# Mutating a nanobody against the divalent-cation tolerance protein CutA

The target, CutA from Acidobacteriota: MKSEAIVVLTTAPNIKEGETLAQKIIKSKLAACVQVLPPMKSFYWWENDVQIDSEHLLLIKTLSVKFSELKEFIQANHSYDVPEIIALKASDVAENYLVWMKNYLSE

The starting nanobody (VHH): QVQLQESGGGLVQPGGSLRLSCAASGSSFSIGPMGWYRQAPGKQREQVATITSGGTTFYADSVKGRFTISRDNAKNTVYLQMNSLKPEDTAVYYCNALVYDSLGGSTKSWGQGTQVTVSS

This is the structural model for those sequences.
């Protein structure tokens, strides 16, 4: 059986923006859990050069059915013009954790 | 090219109400999230409210409980019902939308703004 759960990756430029976005996502019932990781360096191609930034990764635990709304919510509420928004399918999820996620995200 | 046109601004007394509308027009486009922002003289533009195409909303703390954002997806129109208006709500109000093209790209589009003035 395919898993219904996904982890969505996005980033934030500082801890305050990351925590604010995380709270908005949870309170809007768009994810069951959001982790904001410590600072990391990001290397990416922009304006014909390699850019180096310090950012925070957000790990957003949610269900596949929430992705479209979550994506739009992040796009509308993110400080970046083109925020990273990447969904990874969970191959397996421990049953009690999946039930917990579904209970919070149920309509 | 997608164009956004705001309407419904004007002069209103404190405690009054206004309803802003913003319609998206153009060809070959799909509209994602839409929102309302405002800019008072000498201040930075600030987010007021946003709404996803599925209806998930966000409100700035300063307007929560007084303003309501809604949209009509068939008309590509977003609305802002502003109740219990205060002088502090005086600003130019801008709508925006994330517009998807047929190649999967996206661009934020902004309206030209509508003036809201709250004074006695």
């Amino acid at each position: 059986m395919k898993s219904e759960a996904i982890v969505v990756l996005t980033t934030a430029p500082n801890i305050k923006e990351g925590e604010t976005l995380a709270q908005k996502i949870i309170k809007s019932k768009l994810a069951a859990c959001v982790q904001v990781l410590p600072p990391m360096k990001s290397f990416y191609w922009w304006e014909n050069d390699v850019q180096i930034d310090s950012e925070h990764l957000l790990l957003i635990k949610t269900l596949s059915v929430k992705f479209s709304e979550l994506k739009e919510f992040i796009q509308a509420n993110h400080s970046y013009d083109v925020p990273e928004i990447i969904a990874l399918k969970a191959s397996d999820v421990a049953e009690n954790y999946l039930v917990w996620m579904k209970n919070y995200l149920s309509e | 090219q997608v164009q956004l046109q705001e309407s419904g601004g004007g002069l209103v007394q404190p405690g009054g109400s206004l309803r802003l509308s913003c319609a998206a027009s153009g060809s070959s486009f799909s509209i994602g999230p839409m929102g309302w922002y405002r800019q008072a003289p000498g201040k930075q533009r600030e987010q007021v409210a946003t709404i996803t195409s599925g209806g998930t909303t966000f409100y700035a703390d300063s307007v929560k409980g007084r303003f309501t954002i809604s949209r009509d997806n068939a008309k590509n129109t977003v609305y802002l019902q502003m109740n219990s208006l205060k002088p502090e709500d005086t600003a130019v109000y801008y709508c925006n939308a994330l517009v998807y093209d047929s190649l999967g790209g996206s661009t934020k589009s902004w309206g030209q703004g509508t003036q809201v003035t709250v004074s006695s």

The site on CutA is mostly helical. One helix presents Glu69 and Glu72 beside a nonpolar patch formed by Phe73 and Ala76, with Lys66 at one end and Gln75, Asn77 and the loop residue His78 at the other. Alongside it, another helix and its loop supply Lys24, Lys27, Ser28, Lys29 and Leu30. Numbering is sequential along each chain and follows no antibody scheme.

The starting nanobody leans heavily on CDR2. Its Thr52, Gly54 and Thr56 hydrogen-bond to target Glu69, and Ser53 to target Glu72, while Thr50 rests on target Ala76 and Phe58 on target Lys24 and Phe73. Pro33 comes in from CDR1, Leu98 and Tyr100 of CDR3 meet target Gln75, and framework Gln47 hydrogen-bonds to target Asn77.

Each candidate is made from the best design so far, the incumbent, and compared with it. All structures and effects on binding are computed, and none has been tested experimentally.

## G32Y

With G32Y, predicted binding is greatly reduced. Binder Gly32, in CDR1, only grazes target Glu72, and with tyrosine there the nanobody has no reliable placement on CutA. The ring may lack room, or the loop may need a backbone shape that glycine adopts more easily.

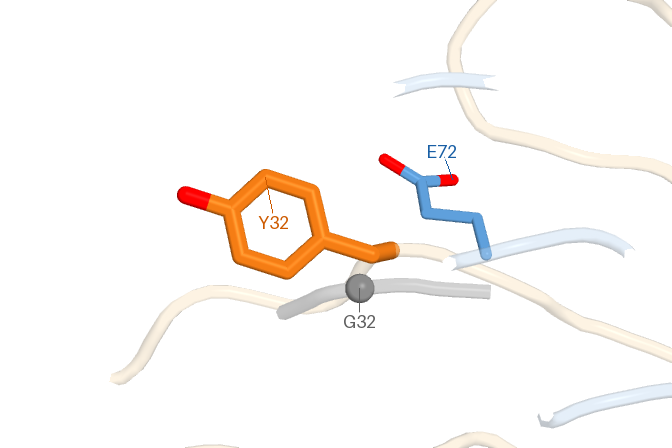
G32Y beside target Glu72, with the old side chain in gray, the new one in orange and target residues in blue. These views use one predicted model apiece and draw its polar contacts as dashes; the text goes by what most predictions agree on, which may be fewer bonds.

## G32L

G32L makes the modelled interface deteriorate sharply. Leucine is smaller than tyrosine and wholly nonpolar, yet the glancing contact with target Glu72 again gives way to an uncertain binding mode. The difficulty therefore seems to extend beyond aromatic rings.

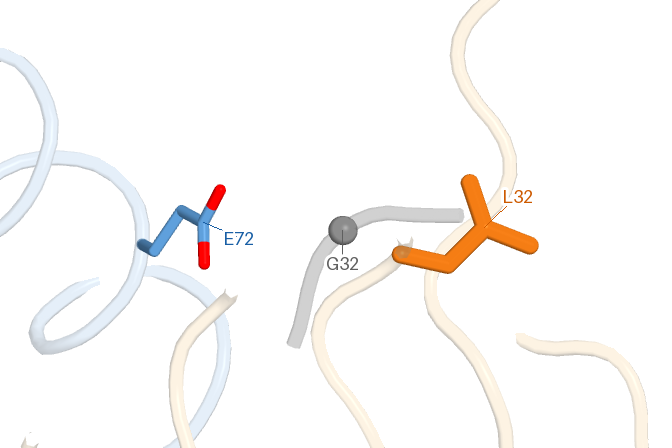
G32L near target Glu72, with the variant laid onto the incumbent's pose.

## G32K + T52K

Predicted binding is much reduced by G32K + T52K. Lysines might seem to suit target Glu69 and Glu72, but no dependable complex emerges. Besides losing Gly32, the binder gives up Thr52, which hydrogen-bonds to Glu69 and fits against Glu72 and Phe73. Long side chains may crowd this spot whatever their charge, though the two effects cannot be separated.

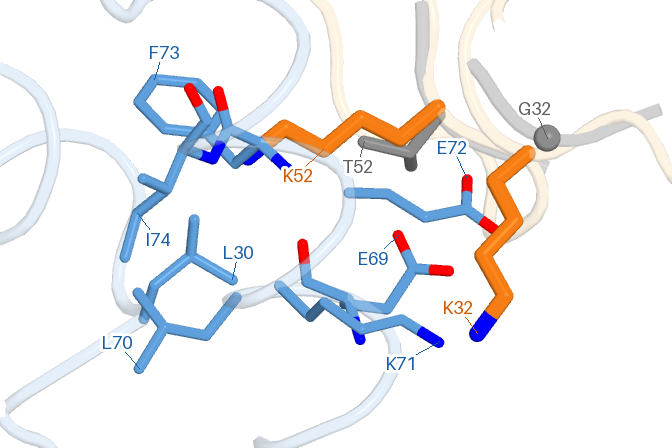
G32K + T52K superposed on the incumbent's pose, among target residues including Glu69, Glu72 and Phe73.

## G32F

The modelled interface deteriorates severely with G32F. Where glycine brushes target Glu72, phenylalanine leaves no trustworthy contacts to read. It is tyrosine without the hydroxyl, so the likelier problem for both is bulk or the loss of glycine's flexibility.

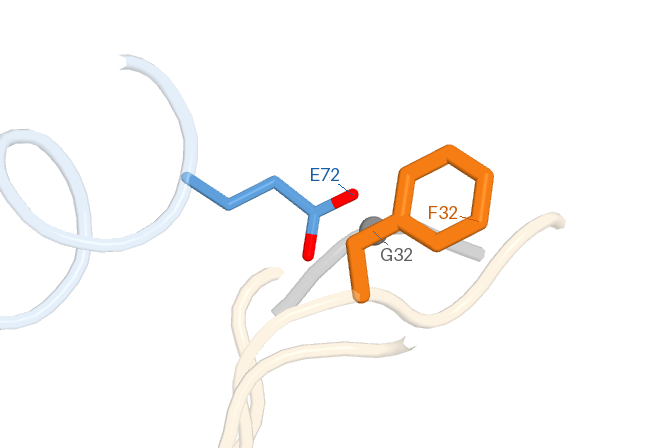
G32F next to target Glu72.

## P33R

P33R leaves predicted binding greatly reduced. Binder Pro33 lies against target Glu72 and Ala76. Arginine could in principle pair with the glutamate, but the model settles on no convincing arrangement, perhaps because so long a side chain does not fit where the compact proline sits.

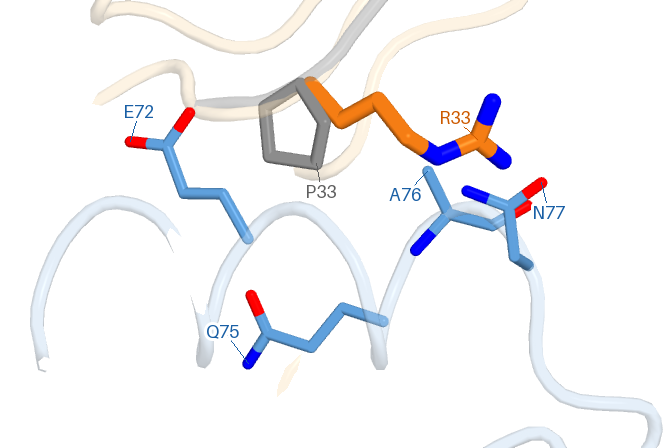
P33R overlaid on the incumbent's pose, with target Glu72, Gln75, Ala76 and Asn77.

## P33A

With P33A the modelled interface improves, and this candidate becomes the incumbent. Ala33 gives up proline's contact with target Ala76 but stays against Glu72 and adds a backbone hydrogen bond to it. Proline has no amide hydrogen to donate, so alanine plausibly helps by supplying one with very little bulk.

The changes spread further. Binder Asp61 forms a salt bridge with target Lys27, binder Tyr100 settles against target Gln75, and binder Lys108 reaches target Ala76, which Thr50 leaves. This suggests that the whole nanobody seats a little differently.

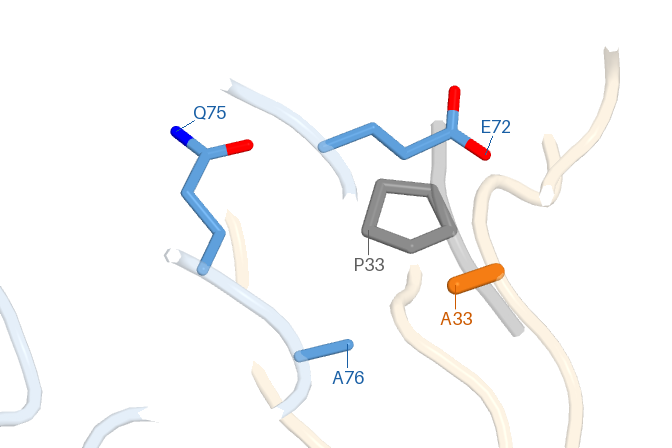
P33A with target Glu72, Gln75 and Ala76.

## T52I

Predicted binding is reduced when T52I is added to the Ala33 design. Isoleucine contacts target Glu69, Glu72 and Phe73 but has no hydroxyl to keep threonine's hydrogen bond to Glu69. The bond from the binder's Gly54 backbone to Glu69 also goes, as does Thr56's contact with target Leu30. Extra nonpolar surface appears to be poor compensation for depriving a carboxylate of its donors.

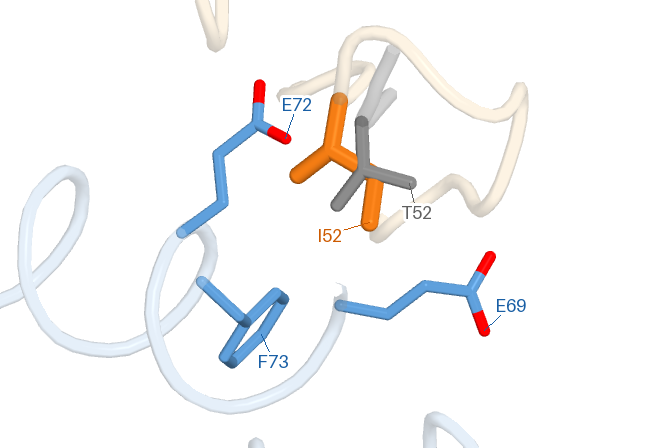
T52I with target Glu69, Glu72 and Phe73.

## G32E + T52V

G32E + T52V causes a large deterioration of the modelled interface. Binder Glu32 presses on target Glu72, bringing like charges together where glycine hardly made contact. Val52 has threonine's shape and lies against target Glu69, Glu72 and Phe73, but loses the hydrogen bond. The binder's Gly55 backbone picks up a bond to Glu69, while Tyr100 lets go of target Gln75. Both the repulsion and the missing hydroxyl could contribute.

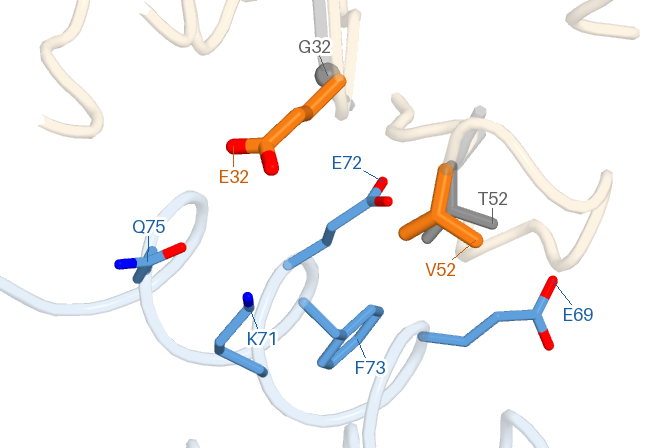
G32E + T52V with target Glu69, Lys71, Glu72, Phe73 and Gln75.

## G55S + F58L

The CDR2 pair G55S + F58L reduces predicted binding. Ser55, like the glycine before it, only skims target Glu69. Leu58 keeps phenylalanine's contacts with target Lys24 and Phe73 but no longer reaches Lys27. That points to the value of a broad ring here, although serine could also carry a cost in loop geometry.

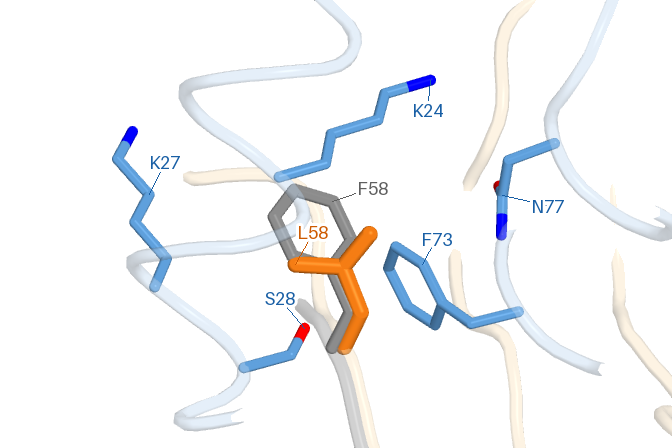
F58L with target Lys24, Lys27, Ser28, Phe73 and Asn77.

## T57V

Predicted binding is essentially unchanged by T57V, and the mutation is not kept. Threonine and valine at this CDR2 position both make only marginal contact with target Ser28, so this hydroxyl seems to do little for the interface.

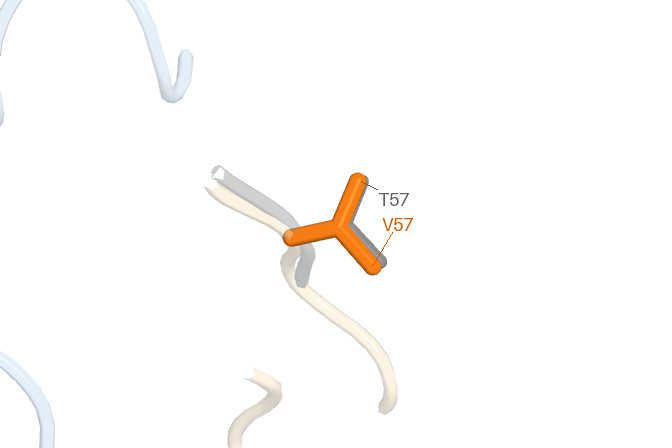
T57V, with no target residue near enough to be drawn.

## T52S

With T52S, the modelled interface deteriorates markedly. Serine preserves the hydrogen bond to target Glu69 but loses the contact with Phe73. Binder Gly54 also loses its bond to Glu69, and Thr56 its contact with target Leu30. Taken with the isoleucine result, this suggests that Thr52 needs both its branches: the hydroxyl for the carboxylate, and the methyl to brace the loop against the aromatic ring.

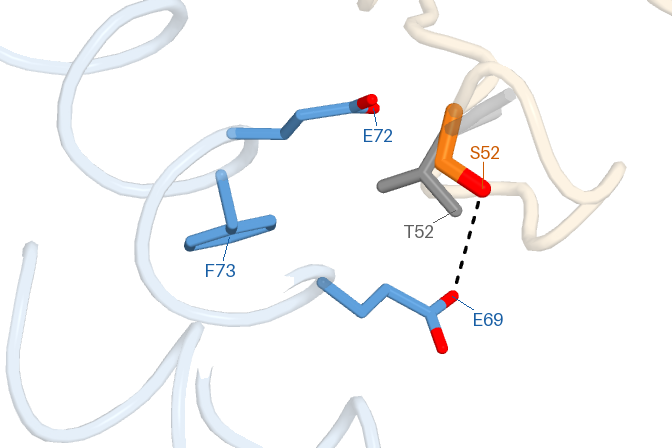
T52S beside target Glu69, Glu72 and Phe73.

## Y100D

Y100D, in CDR3, reduces predicted binding. Binder Tyr100 both lies against target Gln75 and hydrogen-bonds to it, whereas Asp100 makes no lasting contact with CutA. Aspartate can accept a hydrogen bond from glutamine, but here it is probably too short to reach.

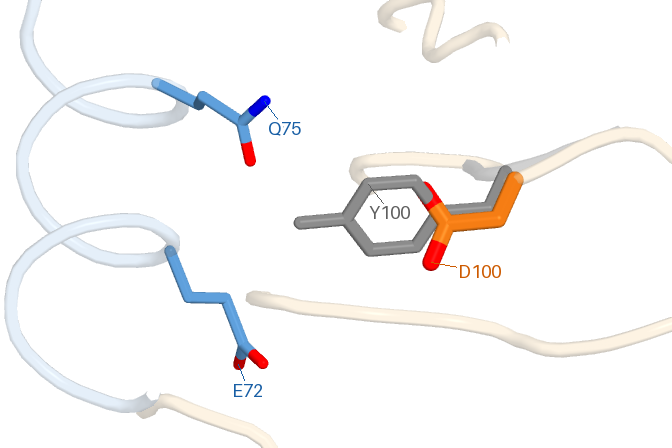
Y100D with target Glu72 and Gln75.

## T56Y

Predicted binding is improved by T56Y, which joins Ala33 in the incumbent. Binder Thr56 touches target Leu30 and hydrogen-bonds to Glu69. Tyr56 spreads across target Lys29, Leu30, Lys66 and Glu69, and hydrogen-bonds to Lys66 instead. Lysine and glutamate have nonpolar stems beneath their charged tips, so a ring ending in a hydroxyl suits this surface, apparently enough to outweigh the lost bond.

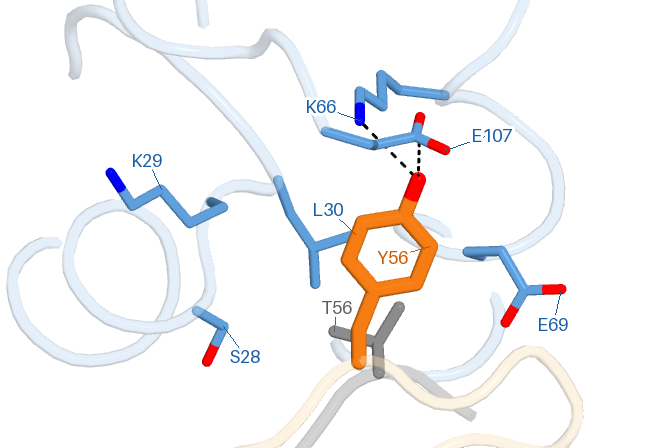
T56Y among target residues including Lys29, Leu30, Lys66 and Glu69.

## T50I + F58Y

The modelled interface improves with T50I + F58Y, and both mutations are carried forward. The partners stay the same: binder residue 50 meets target Phe73, and residue 58 meets target Lys24, Lys27 and Phe73. The contacts alone thus do not explain the gain. Isoleucine may be a better nonpolar match for Phe73, and tyrosine keeps the ring while adding a polar edge near the lysines, but neither is tested alone.

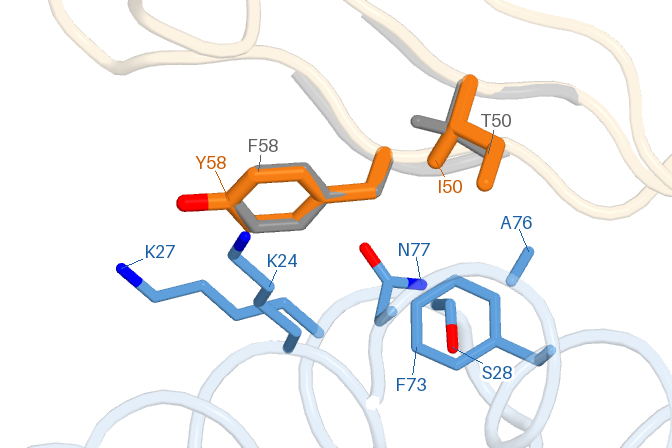
T50I + F58Y among target residues including Lys24, Lys27, Phe73 and Ala76.

## T52S + G54D

T52S + G54D greatly reduces predicted binding. In the incumbent, binder Thr52 and Gly54 both hydrogen-bond to target Glu69, and Thr52 also rests on Phe73; the candidate cannot be placed with confidence. Serine is already costly alone in an earlier background, and aspartate would bring a negative charge close to Glu69, though its share of the damage is unknown.

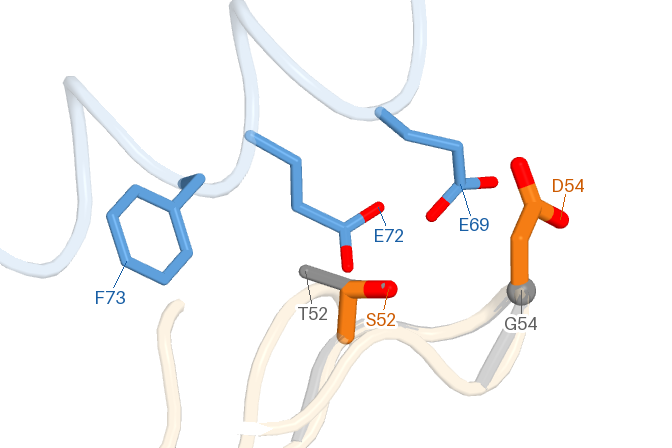
T52S + G54D laid onto the incumbent's pose, with target Glu69, Glu72 and Phe73.

## A33V

With A33V, the modelled interface deteriorates. Valine retains alanine's backbone hydrogen bond and packing with target Glu72, and even adds a contact with Ala76, so no lost interaction accounts for the result. A side chain branched so near the backbone may be a strained fit.

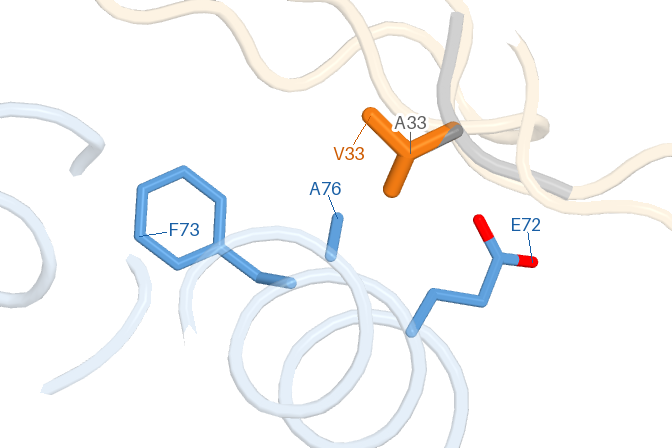
A33V with target Glu72, Phe73 and Ala76.

## A33Y

Predicted binding is sharply reduced by A33Y. The backbone bond to target Glu72 survives, but the side chain now lies on Gln75 and Ala76. Binder Tyr37 gains a hydrogen bond to the Ala76 backbone, Ile50 also reaches Ala76, and Thr52 shifts from target Phe73 to Glu72. Meanwhile, binder Gln47 loses a hydrogen bond to target Lys24, and Gly54 its bond to target Glu69. The ring seems to be accommodated at the expense of CDR2's fit.

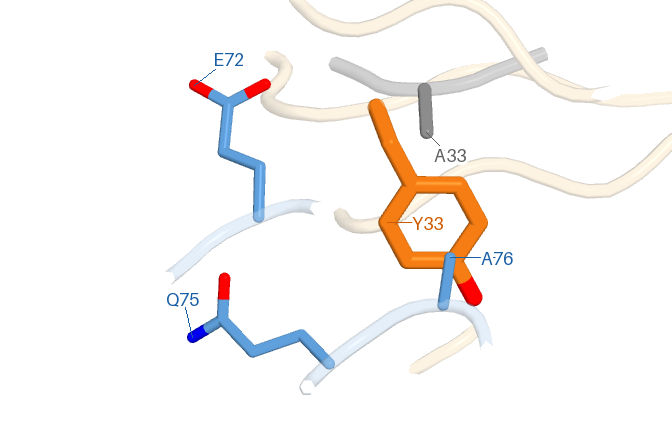
A33Y with target Glu72, Gln75 and Ala76.

## P33A + T50I + T56Y + F58Y

The best design overall carries P33A + T50I + T56Y + F58Y. Its predicted binding is greatly improved over the start, and its interface is modelled with confidence.

The final sequence: QVQLQESGGGLVQPGGSLRLSCAASGSSFSIGAMGWYRQAPGKQREQVAIITSGGYTYYADSVKGRFTISRDNAKNTVYLQMNSLKPEDTAVYYCNALVYDSLGGSTKSWGQGTQVTVSS

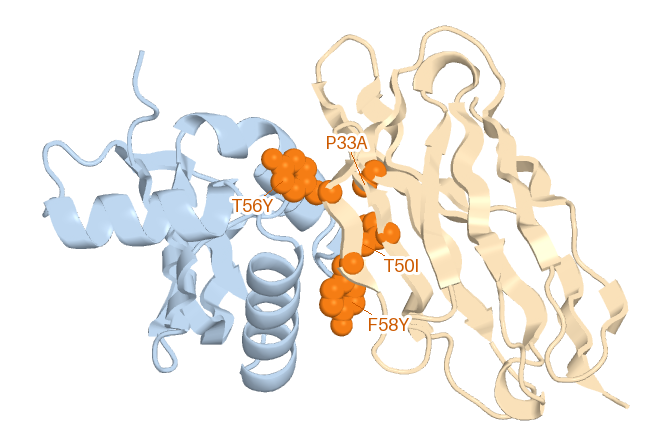
The final complex, with CutA in pale blue, the nanobody in pale orange and the side chains that differ from the start as orange spheres.

## What CutA wants from a binder

The predictions favor compact, neutral hydrogen-bond donors facing the target's glutamates. Target Glu69 is held by binder Thr52 and the Gly54 backbone, and target Glu72 by binder Ser53 and the Ala33 backbone. Threonine is the best residue tried at 52, probably because it serves both Glu69 and Phe73. In CDR1, glycine is preferred at 32 and alanine at 33.

Around this center, larger side chains are favored: tyrosine at 56 over target Lys29, Leu30 and Lys66, the combination of Ile50 and Tyr58 around target Phe73, and tyrosine at 100 against target Gln75. In the final model, binder Gln47 also bonds to target Lys24 and Asn77, Asp61 pairs with target Lys27, Leu98 lies on target Glu72 and Gln75, and Lys108 meets target Ala76 and the His78 backbone, though no candidate varies these supporting residues.

The predictions argue against adding bulk at binder positions 32 and 33, removing either the hydroxyl or the methyl of Thr52, and replacing Tyr100 with a short acid. Less certainly, since these come only in paired mutations, they disfavor losing the ring at 58 and placing acids near target Glu69 or Glu72. Candidates that bring lysine or arginine to those glutamates also fare poorly, which suggests that close fit matters more here than opposite charge.